Mutating a minibinder against a bacterial polyketide cyclase

The target is a bacterial polyketide cyclase: MTWPALHITRSVDADVASVVAVAGDPARLPEWAAGVSSGIRLEGGRWLSDSPMGAIEIAFTGPRELGILDHDVTLPDGTVVRNPLRVLPNGGGSEVVFTLFRRPGATDVSFAEDAALVAEDLDRLAALVARG

The starting binder, and first template, is: MPIRQFLRESIKILKPFVKELKRNAREARNKKELMAAMRRTARELGLTEAEAESIARFLERSRLEYLLRVLGAEGDPEMREFLERVQRYLAEPD

Predicted starting complex, target first:
Amino acid sequence: MTWPALHITRSVDADVASVVAVAGDPARLPEWAAGVSSGIRLEGGRWLSDSPMGAIEIAFTGPRELGILDHDVTLPDGTVVRNPLRVLPNGGGSEVVFTLFRRPGATDVSFAEDAALVAEDLDRLAALVARG
Amino acid sequence: MPIRQFLRESIKILKPFVKELKRNAREARNKKELMAAMRRTARELGLTEAEAESIARFLERSRLEYLLRVLGAEGDPEMREFLERVQRYLAEPD
């Protein structure tokens, strides 16, 4: 069985390598990803970010240099959430694609809010990379 | 559970915690007194000491503007002043 998917995209006026240098660096996630705004730290080879209910782990699972920024988020209860994130060439720049799946239990409102939050993150990433 | 849904649920705990913390930490003057108020607040809300420590780290390390947004307090100068004080105290050495 498959879930409905929404591909949230953002065109970025920077090449793939430039976007990957920022979005593929865990230490820089707090600069653009609101859910990691509390910061991130490296402990025992794991990248951890605090939430009110405990630490989450963020791990890239693919070859980042190829624009494959898929990552696993491990929640405090051990649940693993997989987020596809890709950086594709688009003419002289890049296209960033985050795929959001509508999982069982999501309401229309909560799914739309999640999509809006992802779009906001990608806007911040685009602005960040264009300057640096 | 998507990370954003998990964070949204975690933040629902934060709002009543901060409201009660504001009351319990009214006279707190340093990190030690603030942490005592945080542990009291956690007990009053049925939260564990580990959860109180997680909330403290989250409050200390998050951007103030993000905290105000998730608490629905972006136009609340009293809450801004309180959270600034909390972050200042939490940043003190033990």

Every structure and binding effect here is a computer prediction, not a measurement.

Are the binder mutations Arg8 to His and Ser54 to Trp an upgrade? Arg8, in helix 1, forms a salt bridge with target Asp114, while Ser54, in helix 3, grazes the target's Ser51 to Gly54 loop.

Result: No, a predicted downgrade. The mutant cannot be placed reliably, so its contacts offer no explanation.

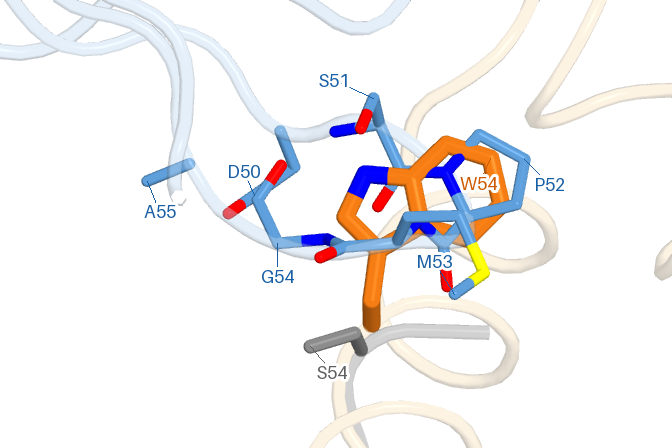
Ser54 to Trp laid onto the template's pose, with the old side chain gray, the new one orange and target Asp50 through Ala55 blue. Here and below, any dashes link polar atoms that lie close in one sampled model; the text follows the consensus of the predictions, so the two can differ.

Do Arg4 to Ser and Phe6 to Tyr make the binder stickier? In helix 1, Arg4 rests on target Asp114 and Leu117, and Phe6 nestles among target Ser51, Met53, Ile56, Leu75 and Pro76.

Result: No, about equally sticky in the model. Ser4 keeps target Leu117, while Tyr6 meets target Leu75 and Val81 and hydrogen-bonds to Arg103, perhaps offsetting the lost packing.

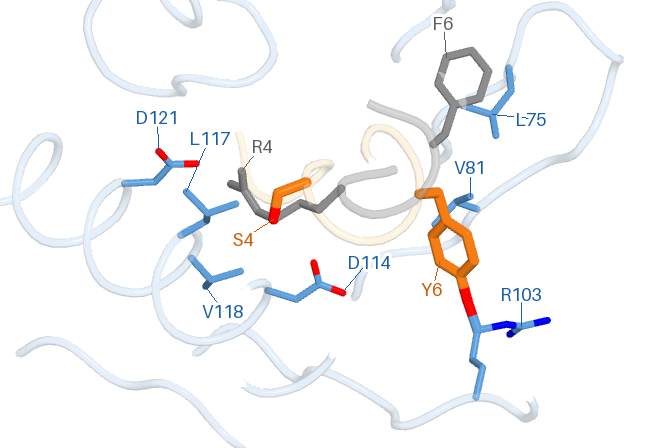
Arg4 to Ser and Phe6 to Tyr, with target Leu75, Val81, Arg103 and Leu117.

What is the binding outcome of Met1 to Phe and Pro2 to Gln? Neither original residue, at the binder's N-terminal tip, holds a steady contact.

Result: Unchanged predicted binding. Phe1 reaches target Leu29, Trp32, Ile58 and His71, and Gln2 meets target Asn83, Phe98 and Leu100. Why these contacts bring no gain is unclear.

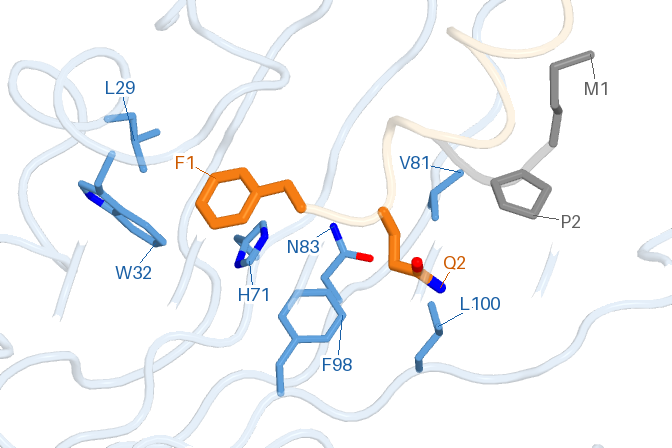
Met1 to Phe and Pro2 to Gln near target Trp32 and Asn83, with the template laid onto the new pose.

In which direction does Phe58 to Met push binding? Phe58, in helix 3, lies against target Ser38, Ser51 and Pro52.

Result: Nowhere; predicted binding stays put. The pose shifts, but Met58 covers the same residues, suggesting that a flexible hydrophobic chain can replace the ring.

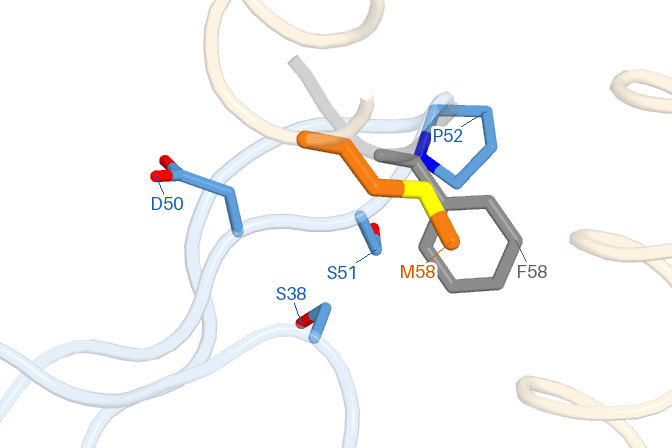
Phe58 to Met, with target Ser38, Ser51 and Pro52.

Are Arg61 to Ile and Arg63 to Trp an upgrade? Arg61, in helix 3, forms a salt bridge with target Asp50, beside Ser38 and the like-charged Arg41. Binder loop residue Arg63 hydrogen-bonds to the backbone of target Pro30.

Result: No, a large predicted downgrade, with no dependable pose. Losing both polar links may be responsible, as may the bulk of tryptophan.

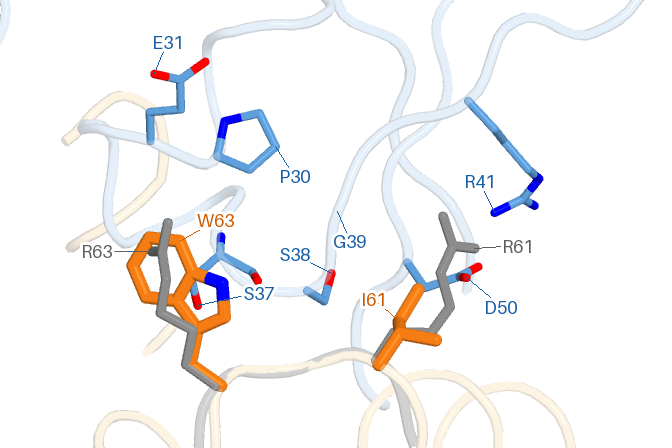
Arg61 to Ile and Arg63 to Trp laid onto the template's pose, near target Pro30, Arg41 and Asp50.

Do Arg63 to Asn and Tyr66 to Phe make the binder stickier? Arg63 bonds to target Pro30, and Tyr66, in helix 4, leans on target Ala34 and Ser37.

Result: No, it is predicted to be about equally sticky. Asn63 makes a backbone hydrogen bond to target Ser37, and Phe66 covers target Ala34 and Gly35. Neither the arginine nor the hydroxyl seems essential.

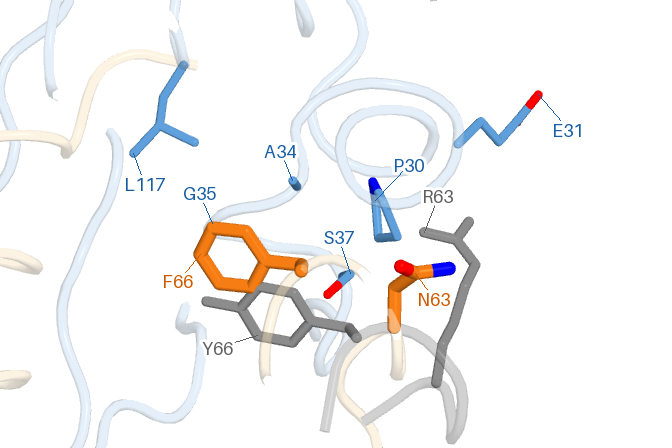
Arg63 to Asn and Tyr66 to Phe, with target Pro30, Ala34, Gly35 and Ser37.

How does binding fare with Arg57 to Met? Arg57, in helix 3, pairs with the negative charge of target Asp50.

Result: Unchanged computed binding. Met57 only brushes target Arg41 and Asp50. The salt bridge appears dispensable, possibly because binder Arg61 also pairs with that aspartate.

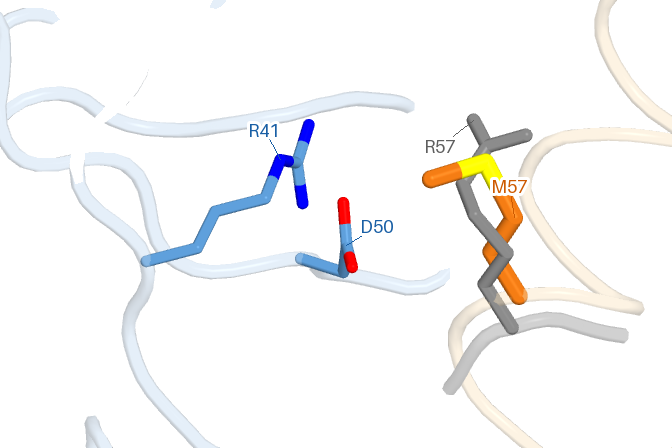
Arg57 to Met, with target Arg41 and Asp50.

In which direction do Leu7 to Met and Arg63 to Pro push binding? Leu7, in helix 1, touches target Gly35, and Arg63 bonds to target Pro30.

Result: Sharply upward in the prediction, and this mutant becomes the template. Met7 reaches target Ser51, while Pro63 and Tyr66 settle against target Ser38. Methionine may fit better and proline may stiffen the binder's loop, but their effects cannot be separated.

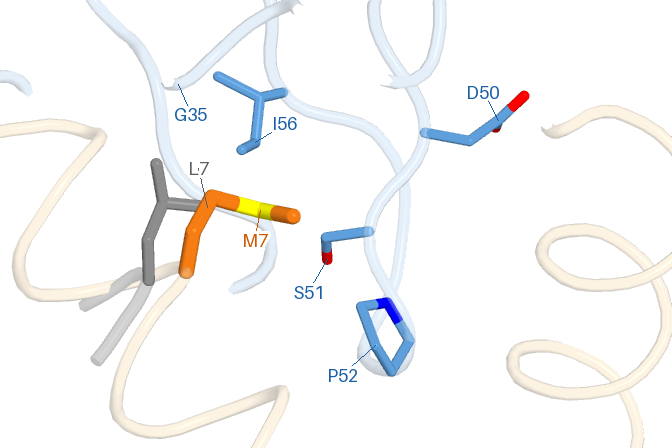
Leu7 to Met, with target Gly35, Ser51 and Pro52.

Is Ser62 to Tyr an upgrade? This binder loop serine hardly reaches target Ser38.

Result: No, a predicted downgrade. Tyr62 hydrogen-bonds to the backbone of target Ala34 and covers Ser37 and Ser38. However, binder Tyr66 loses target Ser38 and binder Phe58 loses target Asp50, so the ring may displace its neighbours.

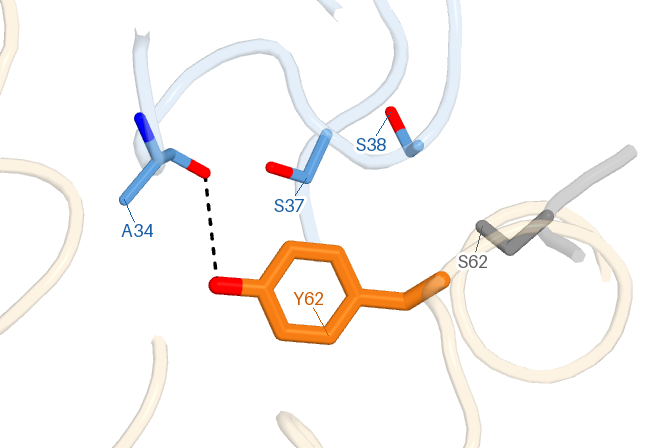
Ser62 to Tyr, with target Ala34, Ser37 and Ser38.

Do Met7 to Ser and Arg8 to Asn make the binder stickier? Met7 rests on target Ser51, and in this template Arg8 forms its salt bridge with target Glu113.

Result: No, far less sticky in the model. The pose shifts and Ser7 makes little contact. Asn8 hydrogen-bonds to target Ser110 and Asp114, apparently too little to replace the lost packing and charge pairing.

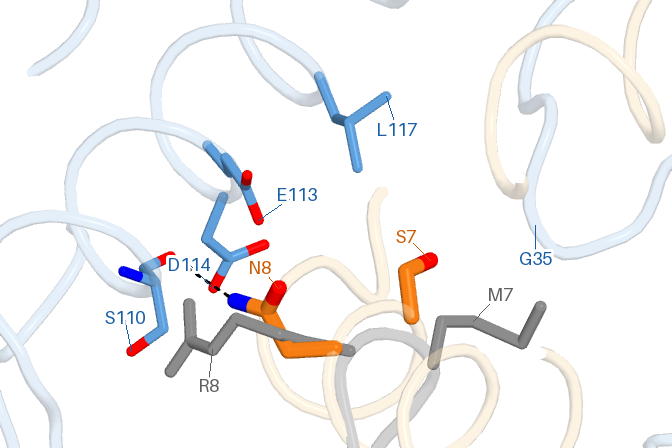
Met7 to Ser and Arg8 to Asn near target Gly35, Glu113 and Asp114, with the template laid onto the new pose.

What is the binding outcome of Arg8 to Tyr alone? The arginine pairs with Glu113 on a target helix.

Result: Impaired predicted binding. Tyr8 finds no lasting partner, and binder Ile3 loses target Ile56. This acidic part of the target probably prefers a long, positive side chain.

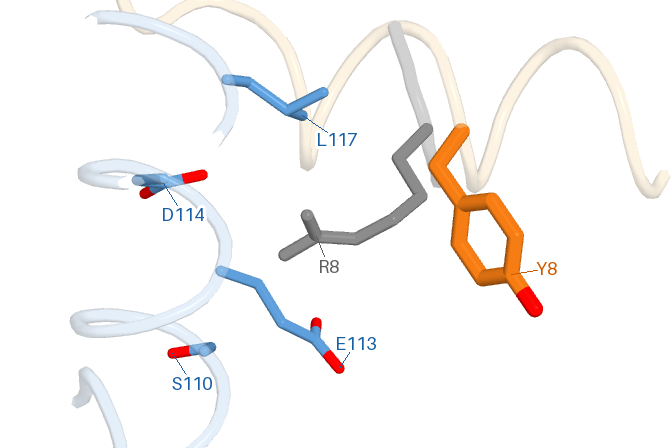
Arg8 to Tyr, with target Glu113, Asp114 and Leu117.

Which way do Arg8 to Ser and Ser10 to Val push binding? Arg8 pairs with target Glu113, and Ser10, further along helix 1, touches target Pro52.

Result: Steeply downward, as modelled. Val10 keeps target Pro52, but Ser8 only skims the surface and the pose shifts. Losing the arginine is a likely cause, though valine may contribute.

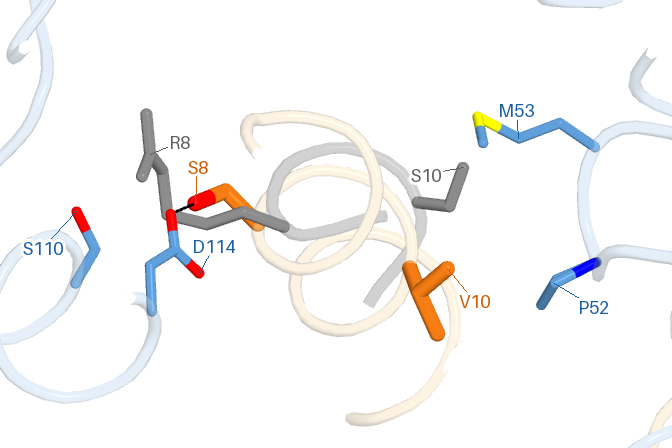
Arg8 to Ser and Ser10 to Val near target Pro52 and Asp114, with the template laid onto the new pose.

Are Ser10 to Glu and Tyr66 to Phe an upgrade? Ser10 sits on target Pro52, and Tyr66 on target Ser37 and Ser38.

Result: No, more of a predicted sidegrade. Glu10 hydrogen-bonds to target Ser51 and the Met53 backbone, and Phe66 meets target Ala34 and Ser37. Binder Arg4 loses a salt bridge with target Asp121, which may help cancel any gain.

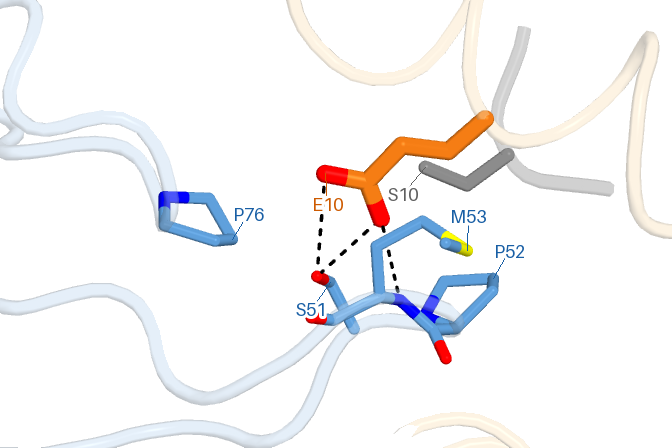
Ser10 to Glu, with target Ser51, Pro52, Met53 and Pro76.

Does Gln5 to Gly make the binder stickier? Gln5, in helix 1, makes only glancing contact with target Ser110 and Asp114.

Result: No, about equally sticky by prediction. Gly5 scarcely meets target Asp114, and there was probably little contact to lose.

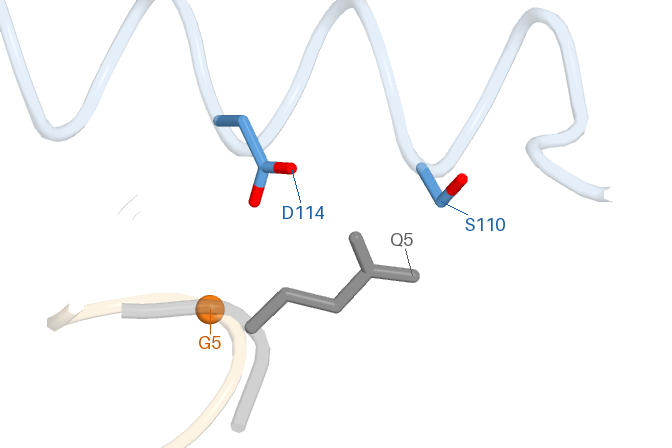
Gln5 to Gly, with target Ser110 and Asp114.

How does binding fare with Pro2 to Ser? Just ahead of helix 1, Pro2 lightly brushes target Val81 and Leu100.

Result: Improved predicted binding, making this the new template. Ser2 hydrogen-bonds to target Asp114 through both backbone and side chain, and binder Gln5 gains a bond to the backbone of target Ser110. Serine offers an amide hydrogen and a hydroxyl that proline lacks, which likely explains the gain.

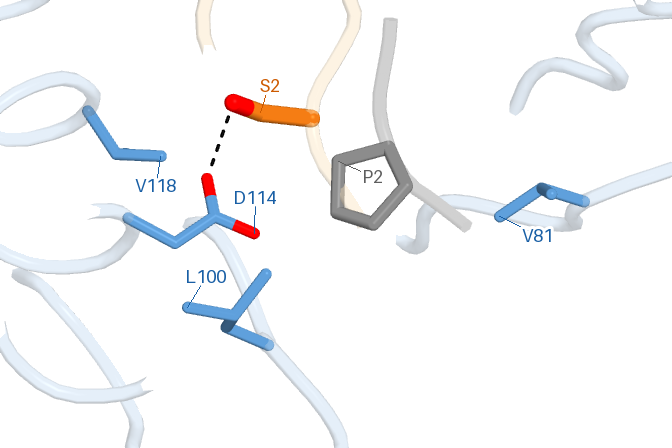
Pro2 to Ser, with target Val81, Leu100 and Asp114.

In which direction does Gln5 to Asn push binding? Gln5 now bonds to target Ser110 and lies against Asp114.

Result: Nowhere; computed binding holds steady. The shorter Asn5 keeps target Asp114 but drops the hydrogen bond, which therefore seems to matter little.

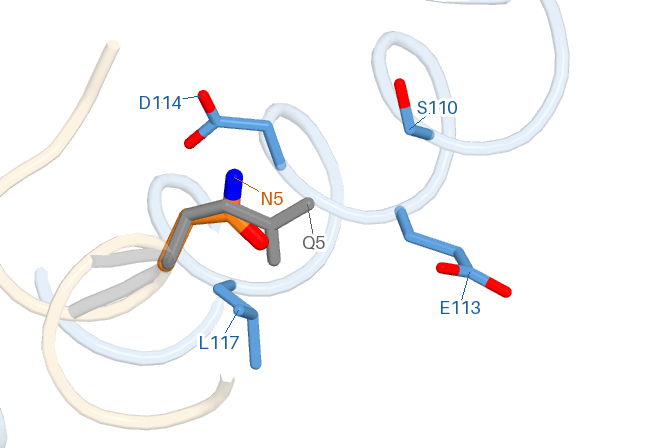
Gln5 to Asn, with target Ser110 and Asp114.

Are Met1 to Ser and Ser54 to Pro an upgrade? Met1 hovers near target residues including Val81 and Leu100, and Ser54 rests on target Met53.

Result: No, a modelled sidegrade. Ser1 remains loosely engaged, while Pro54 touches target Met53 and Gly54. Neither mutation appears to disturb an important contact.

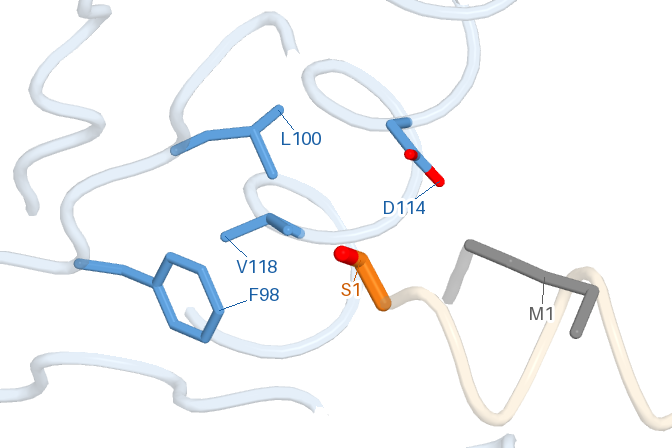
Met1 to Ser near target Phe98 and Leu100, with the template laid onto the new pose.

Do Arg4 to Met and Ser10 to Ala make the binder stickier? Arg4 lies across target Ala34, Gly35 and Leu117, with salt bridges to Glu120 and Asp121. Binder Ser10 touches target Pro52.

Result: Yes, stickier in the model, and both mutations join the template. Met4 keeps the packing without the salt bridges, Ala10 meets target Met53, and binder Met1 settles onto target Val81 and Asn83. Methionine may suit this nonpolar patch and alanine may steady the helix, but neither is tested alone.

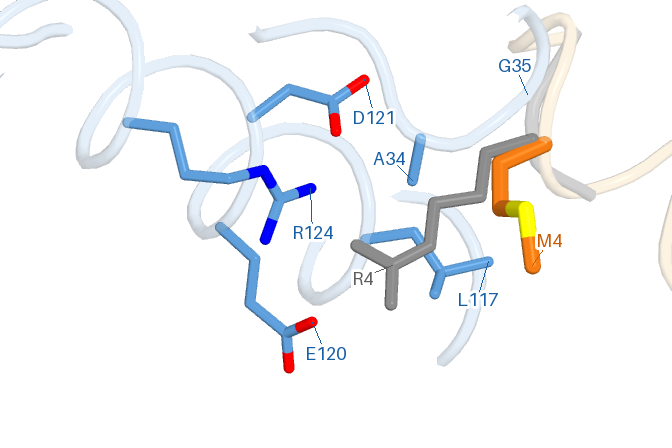
Arg4 to Met, with target Ala34, Gly35, Leu117, Glu120 and Asp121.

What is the binding outcome of Ser2 to Tyr and Ile55 to Tyr? Ser2 hydrogen-bonds to target Asp114, and Ile55, in helix 3, leans on target Pro52.

Result: Severely impaired predicted binding. Tyr2 bonds to target Asp121 instead, Tyr55 spreads over target Pro52 and Met53, and binder Ile3 loses target Val36 and Ile58. Losing serine's bonds or crowding by either ring could be the cause.

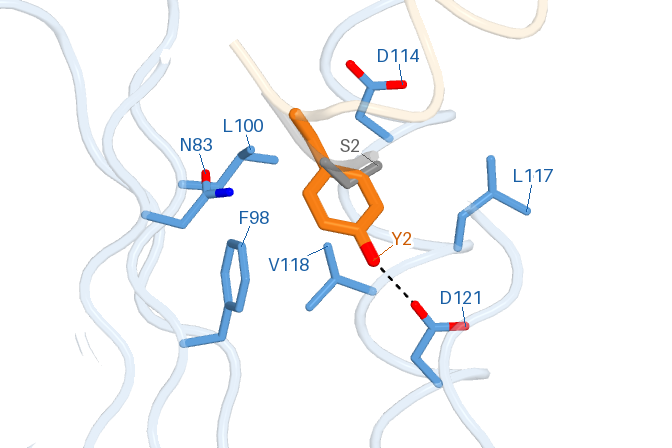
Ser2 to Tyr, with target Phe98, Asp114, Val118 and Asp121.

The best design carries Pro2 to Ser, Arg4 to Met, Leu7 to Met, Ser10 to Ala and Arg63 to Pro, and is predicted to bind far better than the start: MSIMQFMREAIKILKPFVKELKRNAREARNKKELMAAMRRTARELGLTEAEAESIARFLERSPLEYLLRVLGAEGDPEMREFLERVQRYLAEPD

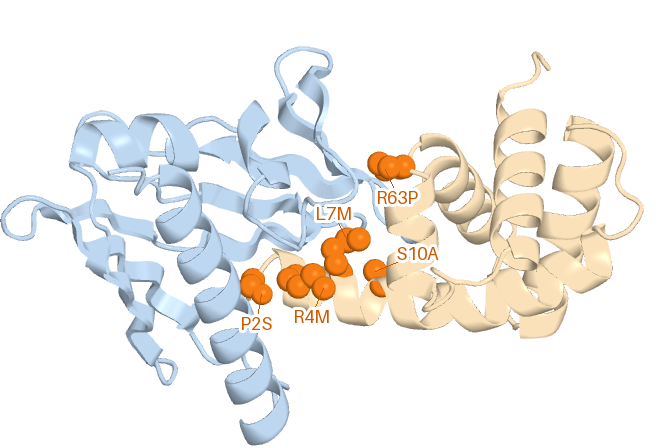
The final complex, with the target pale blue, the binder pale orange and the mutated side chains as orange spheres.

What does this target want from a binder? The predictions favor a largely hydrophobic face on helix 1. Ile3 sits among target Val36, Ile56, Ile58 and Val73, and Phe6 against target Met53, Leu75 and Pro76, supported by methionines at binder positions 4 and 7 and alanine at 10. They also favor a small hydrogen-bond donor at position 2, facing target Asp114, and arginine at 8. Every mutant lacking that arginine fares worse, although in the final model it rests on target Leu117 without a salt bridge.

Further along the binder, the models favor hydrophobic side chains at 55 and 58 over target Pro52, Arg61 paired with target Asp50, and Pro63 and an aromatic residue at 66 near target Ser37 and Ser38. The evidence at 4, 7, 10, 55, 61, 63 and 66 comes from paired mutations, while 1, 5, 54 and 57 tolerate some change. The predictions argue against tyrosine at 62 and, less certainly, against large rings at 2, 54, 55 and 63.